A nanobody against a Microviridae nonstructural protein

We begin with a glutamate. It sits in a short helix near the end of our target chain, a nonstructural protein from Microviridae sp., and both its charged side chain and its backbone are within a binder's reach. Our binder is a nanobody, numbered sequentially along its chain rather than by an antibody convention. Nothing here is measured: every structure and every effect on binding is a model's prediction.

The target sequence: MKTELYTIYDSVAQVHNKPFHQTNRNVAIRTTADLTNDPTTEVSKNPEHYSLFYLGTYDDTNASLELAEPMEHVLNCTELVQQ

The starting nanobody: QVQLVESGGGSVQAGGSLRLSCAASGNIDSLNLMGWFRQAPGKEREGVAALNLRSGRTYYADSVKGRFTVSLDNAKNTVYLQMNSLKPEDTALYYCAAMRSDDWYLWMDPEEYDYWGQGTQVTVSA

Co-folded model of the target and the binder:
């Protein structure tokens, strides 16, 4: 089964978080939206510091990793803030 | 189904303001989100702002945050885009769109929208 790999970039720390798997892009965005609007998370407290990136695909049947080159900026977390 | 009619486009000097209107008619009770997109020549269509018709919450692209405001007149089923402090890079064809899905987090994705207006041109001169 192939899954998609994503990171959240922290522009203050200048690092990407550990990659996480999602079924597809819409689920990755939903997860990121939940983080952005959950008051207990760092993302919600400072959404201007965070952005979602797509890295590529991972196939768990053979551990095949196909990276996007370059990685794709998906959105800034501020764009998921509900006002 | 649903018809969307935009108005309010035009030409303005940098720093000026315009207000776009999008009147919705037809089966509007099926809608959860109304949004604004824009497309400049040679560029992809991009999300600008959106409004959740159920919760009243709004969403903005970073490039317009603080300058543009989306609002709703429930009585007229009309969504407005107030555009202030306009810049030449805001020049584009602006589209109104509506989404039946309640997946508000996809508000920037044009493929998630079921209904589209014909577009109204906004031109900002330096």
């Amino acid at each position: 089964m192939k899954t998609e790999l994503y990171t959240i970039y922290d522009s203050v720390a200048q690092v990407h978080n550990k990659p996480f798997h999602q079924t597809n892009r819409n689920v990755a965005i939903r997860t990121t939206a939940d983080l952005t609007n959950d008051p207990t998370t760092e993302v919600s407290k400072n959404p201007e510091h965070y952005s979602l990136f797509y890295l590529g695909t991972y196939d768990d049947t053979n551990a095949s990793l196909e990276l996007a080159e370059p990685m794709e900026h998906v959105l800034n977390c501020t764009e998921l803030v509900q006002q | 189904q649903v018809q969307l009619v935009e108005s309010g486009g035009g030409s303005v000097q940098a720093g000026g303001s315009l207000r776009l209107s999008c009147a919705a008619s037809g089966n509007i009770d099926s809608l959860n989100l109304m949004g604004w997109f824009r497309q400049a020549p040679g560029k992809e269509r991009e999300g600008v702002a959106a409004l959740n018709l159920r919760s009243g919450r709004t969403y903005y692209a970073d490039s317009v945050k603080g300058r543009f405001t989306v609002s709703l007149d429930n009585a007229k089923n009309t969504v407005y885009l107030q555009m202030n402090s306009l810049k030449p890079e805001d020049t584009a064809l602006y589209y109104c769109a509506a989404m039946r899905s309640d997946d508000w987090y996809l508000w920037m994705d044009p493929e998630e929208y079921d209904y589209w207006g014909q577009g109204t041109q906004v031109t900002v001169s330096a």

That glutamate is the target's E79. Around it lie N76, T78 and a tail ending in Q82 and Q83, which the binder meets mainly with CDR2 and the framework beside it. The binder's CDR3 touches E79 and Q82 and also lies along a second target helix, carrying R25, N26, I29, R30 and A33. Each step makes its substitutions in the binder, starting from the running best.

1. With Y to K at position 59, the binder likely ranks far below the running best, our starting design. In CDR2, Y59 rests against the target's Q82 and hydrogen bonds to it. With lysine, the model finds no reliable way to seat the binder. A flexible, charged chain may be a poor stand-in for the ring's nonpolar surface.

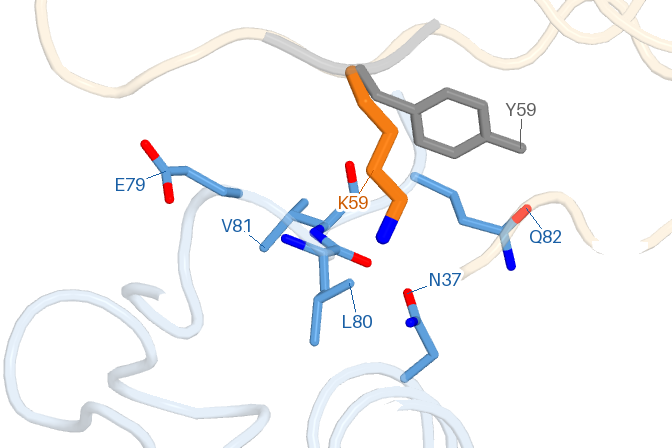
Y to K at position 59, overlaid on the earlier pose near target E79, V81 and Q82, with the old side chain gray, the new one orange and target residues blue. The close-ups each come from a single predicted structure, whose polar contacts are dashed; the text follows the consensus of the predictions, so the two can differ.

2. The predicted verdict on L to P at position 106 is greatly reduced binding. L106, in CDR3, lies against the target's N26 and I29, and the variant has no dependable placement. Proline shortens the side chain and constrains the backbone, and either could spoil the fit.

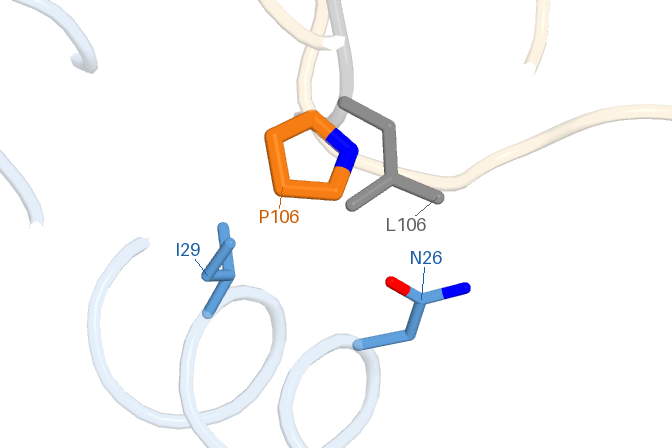
L to P at position 106, overlaid on the earlier pose beside target N26 and I29.

3. As far as predicted binding goes, Y to F at position 59 with D to N at position 109 is highly detrimental. Phenylalanine lacks the hydroxyl available to bond with the target's Q82, and asparagine lacks the charge that pairs CDR3's D109 with the target's R25. The pose becomes uncertain, and we cannot divide the blame.

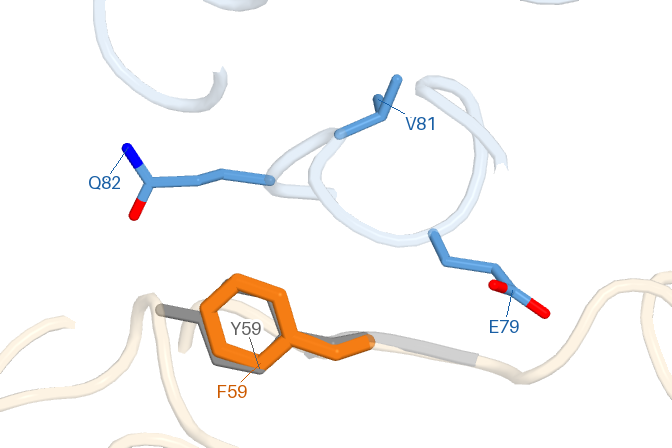
Y to F at position 59, overlaid on the earlier pose near target E79, V81 and Q82.

4. The model classes T to I at position 58 with Y to F at position 105 as strongly affinity-reducing. CDR2's T58 hydrogen bonds to the target's Q83, backbone to backbone, while CDR3's Y105 covers target I29 and R30. Both substitutions remove a hydroxyl, and no convincing complex emerges. Since isoleucine keeps the backbone and phenylalanine keeps the ring, the old contacts do not explain this.

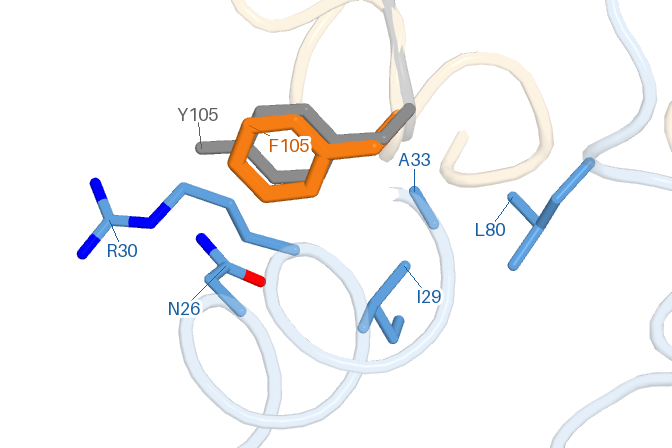
Y to F at position 105, overlaid on the earlier pose near target I29, R30 and A33.

5. The predicted outcome for E to Q at position 112 is a gain over the running best. This CDR3 residue only grazes the target's N26, before and after, so the contacts say little. Shedding a negative charge may help the loop settle. We carry Q112 forward.

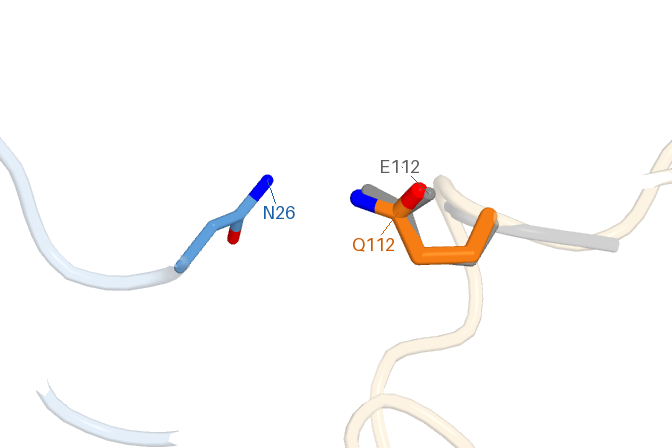
E to Q at position 112, beside target N26.

6. The model suggests that M to K at position 108 leaves affinity lower than before. In CDR3, methionine leans on the target's E79; lysine does the same and adds a salt bridge. That sounds attractive, but a charge must give up water to pair, and in this setting the exchange may not pay. We keep M108.

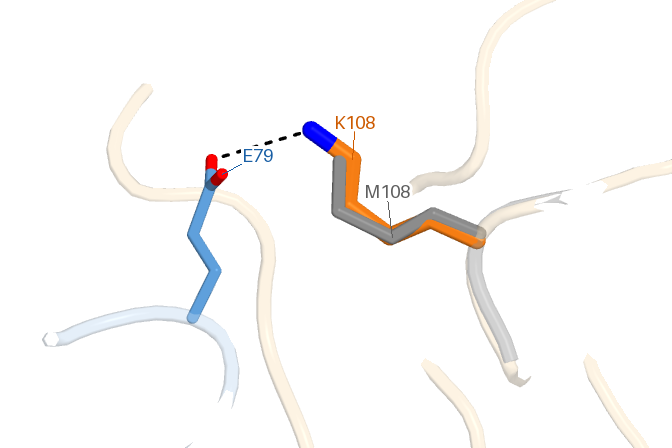
M to K at position 108, beside target E79.

7. With R to S at position 57 and Y to W at position 105, the binder likely ranks below the running best. CDR2's R57 lies along the target's Q82, whereas the short serine hardly reaches Q82 or Q83, and the binder's Y59 also loses its hydrogen bond to Q82. Tryptophan still covers target I29 and R30. A looser hold on the tail is the plausible cause, though the substitutions are not separated.

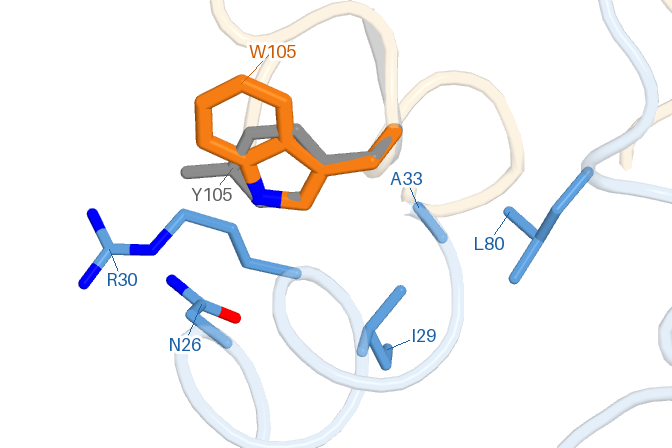
Y to W at position 105, near target I29, R30 and A33.

8. The computed verdict on L to F at position 106 is sharply reduced binding. Leucine's fit against target N26 and I29 gives way to a complex the model cannot place with confidence. With both proline and phenylalanine faring badly, this spot seems to select for shape as well as nonpolar character.

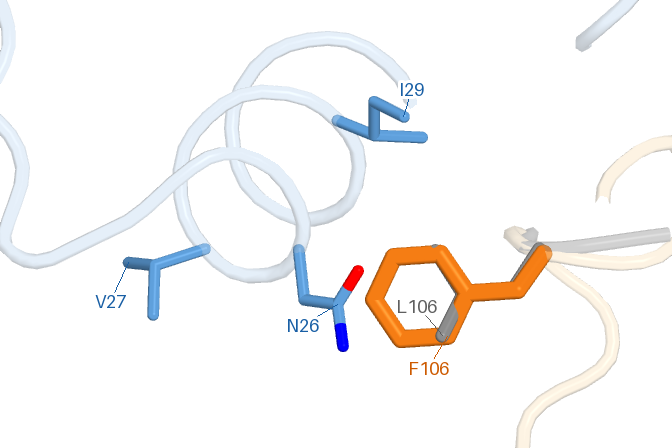
L to F at position 106, near target N26, V27 and I29.

9. For predicted binding, R to K at position 54 with Y to I at position 59 is beneficial. Position 54, in CDR2, has no lasting target contact either way. Isoleucine gives up tyrosine's hydrogen bond and only brushes target E79, V81 and Q82. Meanwhile the binder's R57 gains a hydrogen bond to the Q82 backbone, and its framework D62 loses packing and a backbone hydrogen bond with E79. The tyrosine is evidently replaceable, perhaps because R57 takes over. Both substitutions go forward.

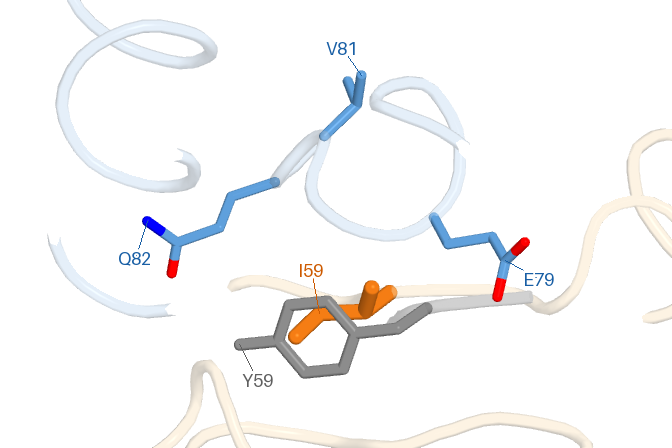
Y to I at position 59, near target E79, V81 and Q82.

10. R to G at position 57 with W to Q at position 104 is classed by the model as strongly affinity-reducing. Glycine removes the arginine side chain lying along target Q82, and glutamine replaces the broad CDR3 ring that touches target A33 and Q82. No trustworthy pose remains, possibly because Q82 loses support from both loops at once.

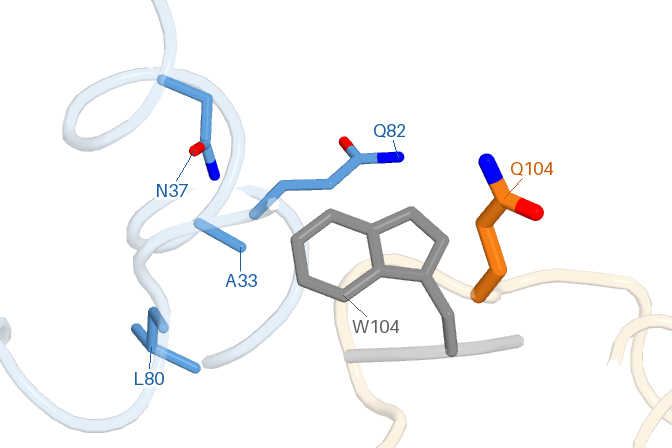
W to Q at position 104, near target A33, N37, L80 and Q82.

11. Against the running best, the computed outcome for N to L at position 52 with M to K at position 108 is a gain. CDR2's position 52 just skims target Q82 with either residue, and lysine again forms a salt bridge with target E79. The binder's D62 regains its E79 contacts, and its W104 now reaches target L80. This same lysine loses in step 6, so its value seems to depend on context, whether L52 or the substitutions from step 9. We keep both L52 and K108.

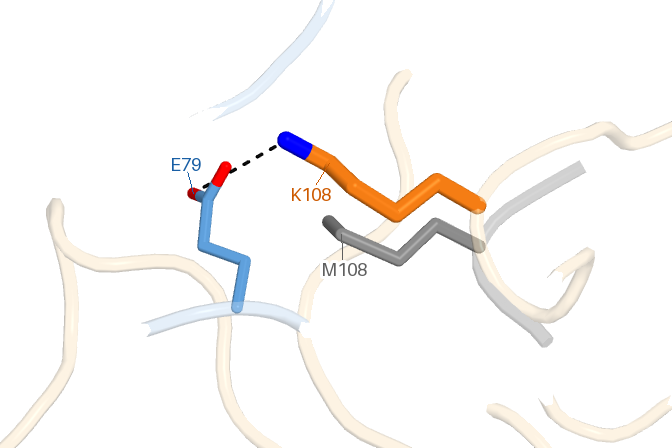
M to K at position 108, beside target E79.

12. The model suggests that R to K at position 57 with K to L at position 108 lowers affinity. Lysine still lies against target Q82 and Q83 but drops the hydrogen bond to the Q82 backbone; leucine touches E79 but cannot form a salt bridge. The binder also loses I59's packing on Q82, D62's backbone hydrogen bond to E79 and W104's contact with L80. Similar bulk appears insufficient without the polar bonds.

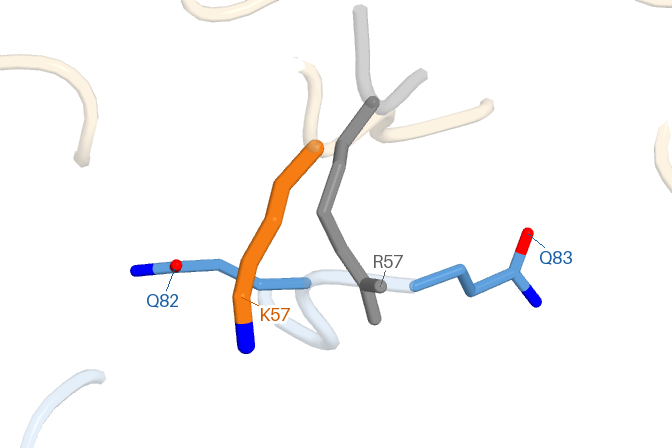
R to K at position 57, beside target Q82 and Q83.

13. With W to E at position 107 and K to N at position 108, the binder likely falls far below the running best. CDR3's W107 hydrogen bonds to the backbone of target E79, and K108 pairs with its side chain. The variant has no settled pose. Removing a positive charge and adding a negative one beside a glutamate plausibly turns attraction into repulsion.

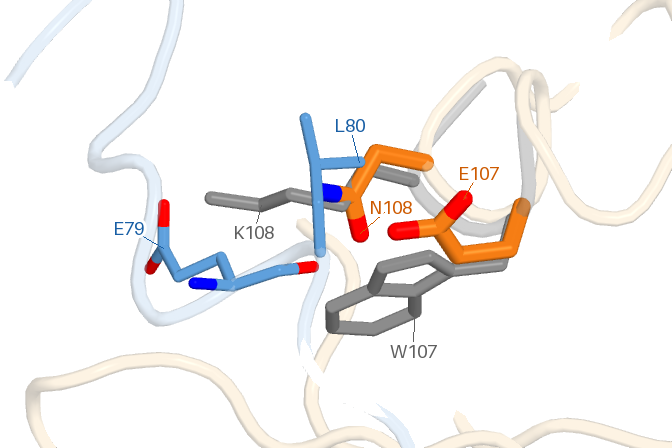
W to E at position 107 and K to N at position 108, overlaid on the earlier pose near target E79 and L80.

14. The predicted verdict on R to K at position 57 with Y to E at position 105 is much weaker binding. The arginine bonded to the target's Q82 backbone goes, as does the ring spanning target I29, R30 and A33, and the placement becomes unreliable. Glutamate might seem a partner for R30, but it probably covers that largely nonpolar patch poorly.

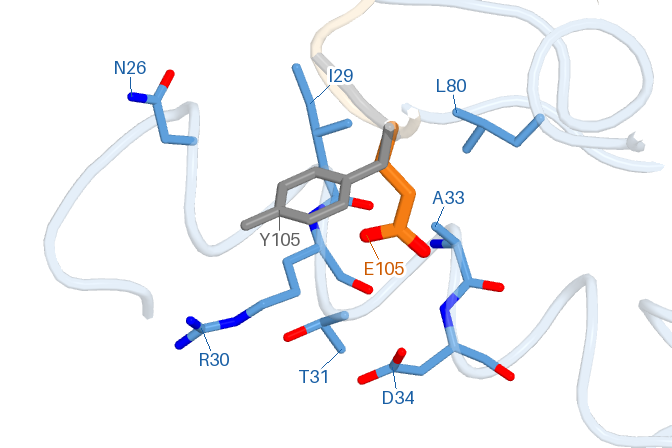
Y to E at position 105, overlaid on the earlier pose near target I29, R30, A33 and D34.

15. As far as modelled binding goes, W to S at position 104 is highly detrimental. Tryptophan spans target A33, L80 and Q82, linking the helix to the tail. This single substitution leaves the model unsure where the binder sits, which suggests that the large ring is an anchor.

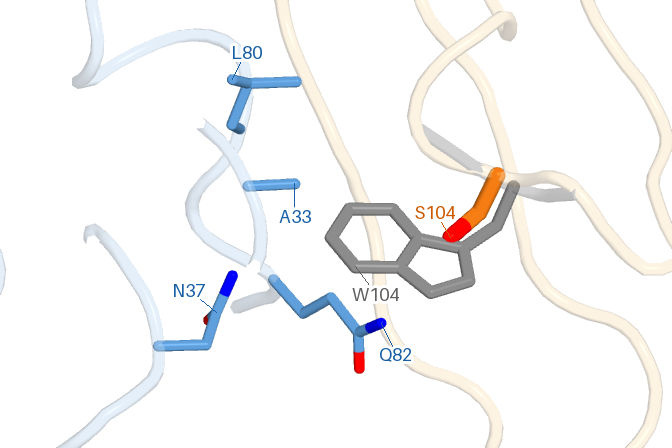
W to S at position 104, overlaid on the earlier pose near target A33, L80 and Q82.

16. The model classes D to E at position 109 as affinity-enhancing. By now D109 has lost its original salt bridge and merely grazes target N26. Glutamate, one carbon longer, restores the bridge to target R25 and lies against R25 and I29, although the binder's W104 slips off A33. The same charge with more reach seems to suit this helix, and E109 goes forward.

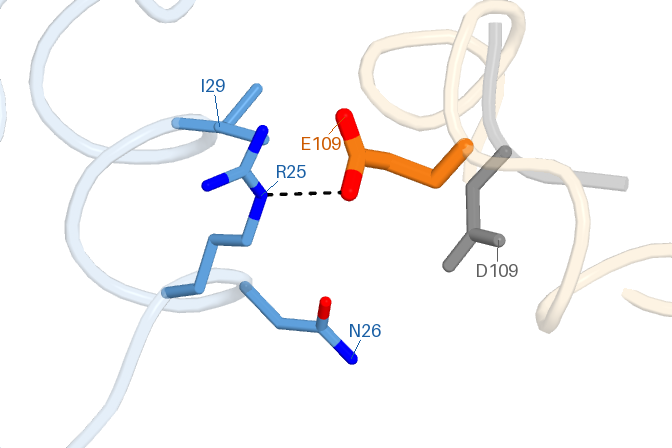
D to E at position 109, near target R25, N26 and I29.

17. The predicted outcome for Y to V at position 105 is a loss against the running best. Valine keeps contact with target R30 and A33 but no longer reaches I29. A new salt bridge from the binder's D103 to R30 apparently does not make up for the smaller covered surface.

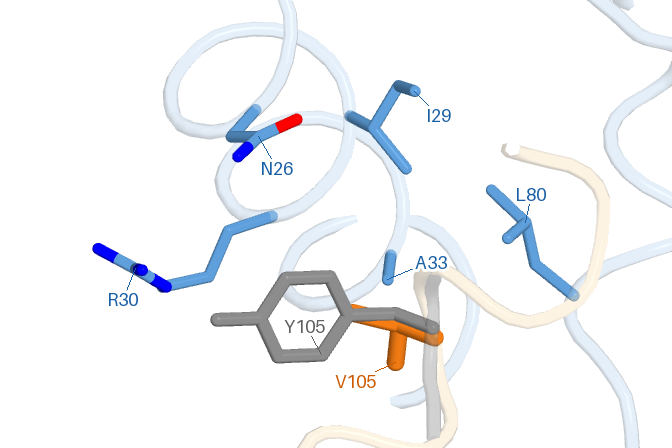
Y to V at position 105, near target I29, R30 and A33.

18. The model suggests that L to M at position 52 with Y to H at position 105 leaves affinity far lower than before. L52 has only glancing contact with target Q82, while Y105 covers I29, R30 and A33. No credible pose results. The smaller, more polar histidine is a natural suspect, but methionine may contribute.

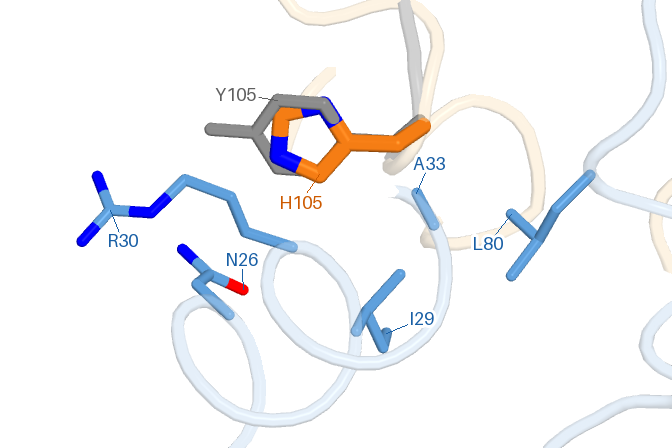
Y to H at position 105, overlaid on the earlier pose near target I29, R30 and A33.

19. With K to R at position 108 and Q to T at position 112, the binder likely ranks far below the running best. Arginine preserves the packing and salt bridge with target E79. Q112, however, now hydrogen bonds to target N26, and the shorter threonine makes no lasting contact. That is the visible loss, though it may not explain so large a drop.

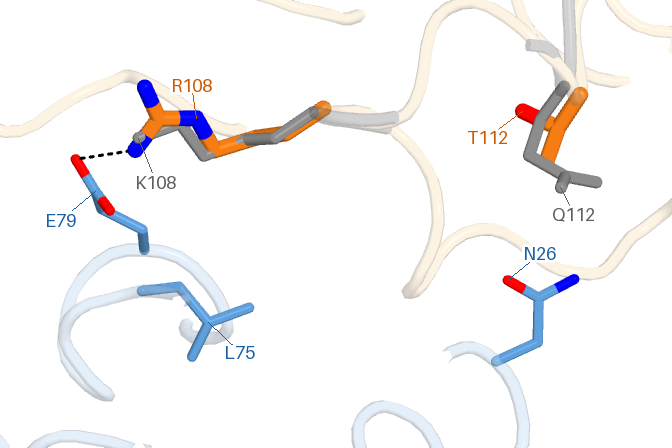
K to R at position 108 and Q to T at position 112, near target N26, L75 and E79.

Our best design overall comes from step 16, with predicted binding far better than at the start and a confidently modelled interface. It carries L52, K54, I59, K108, E109 and Q112.

Its sequence: QVQLVESGGGSVQAGGSLRLSCAASGNIDSLNLMGWFRQAPGKEREGVAALLLKSGRTIYADSVKGRFTVSLDNAKNTVYLQMNSLKPEDTALYYCAAMRSDDWYLWKEPEQYDYWGQGTQVTVSA

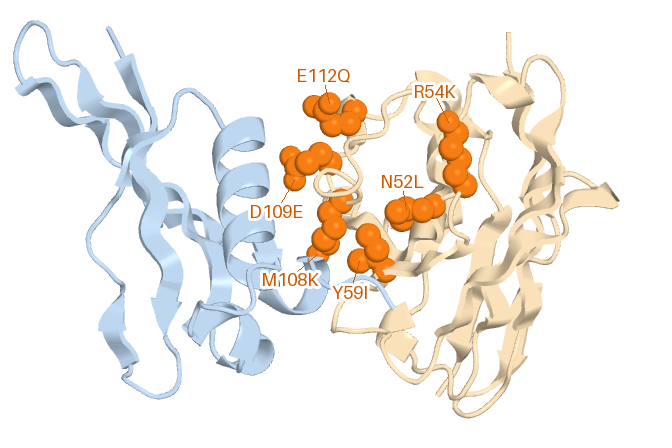
The final complex, with the target pale blue, the binder pale orange and the side chains that differ from the start as orange spheres.

So what does this target want? Along its R25 to A33 helix, the predictions favor tyrosine at binder position 105 over I29, R30 and A33, leucine at 106 against N26 and I29, glutamate at 109 reaching R25, and glutamine at 112 beside N26. At 104 they favor tryptophan, resting on target L80 and Q82.

At the tail, they favor arginine at binder position 57, bonding to Q82, with isoleucine at 59 alongside, though neither is tested alone. The binder's T58 and Y60 hold Q83, and its D62 and K65 hydrogen bond to the stretch from N76 to E79; of these, only T58 is ever varied. At the target's E79, the favored arrangement is W107 bonding to the backbone and K108 pairing with the charge, the lysine being part of a gain only once CDR2 has changed.

The predictions argue against shrinking the rings at binder positions 104 and 105, proline or phenylalanine at 106, lysine at 59, and acidic or uncharged replacements for the pair at 107 and 108. They also caution against trusting a salt bridge by itself, since a design can gain one and still lose predicted affinity.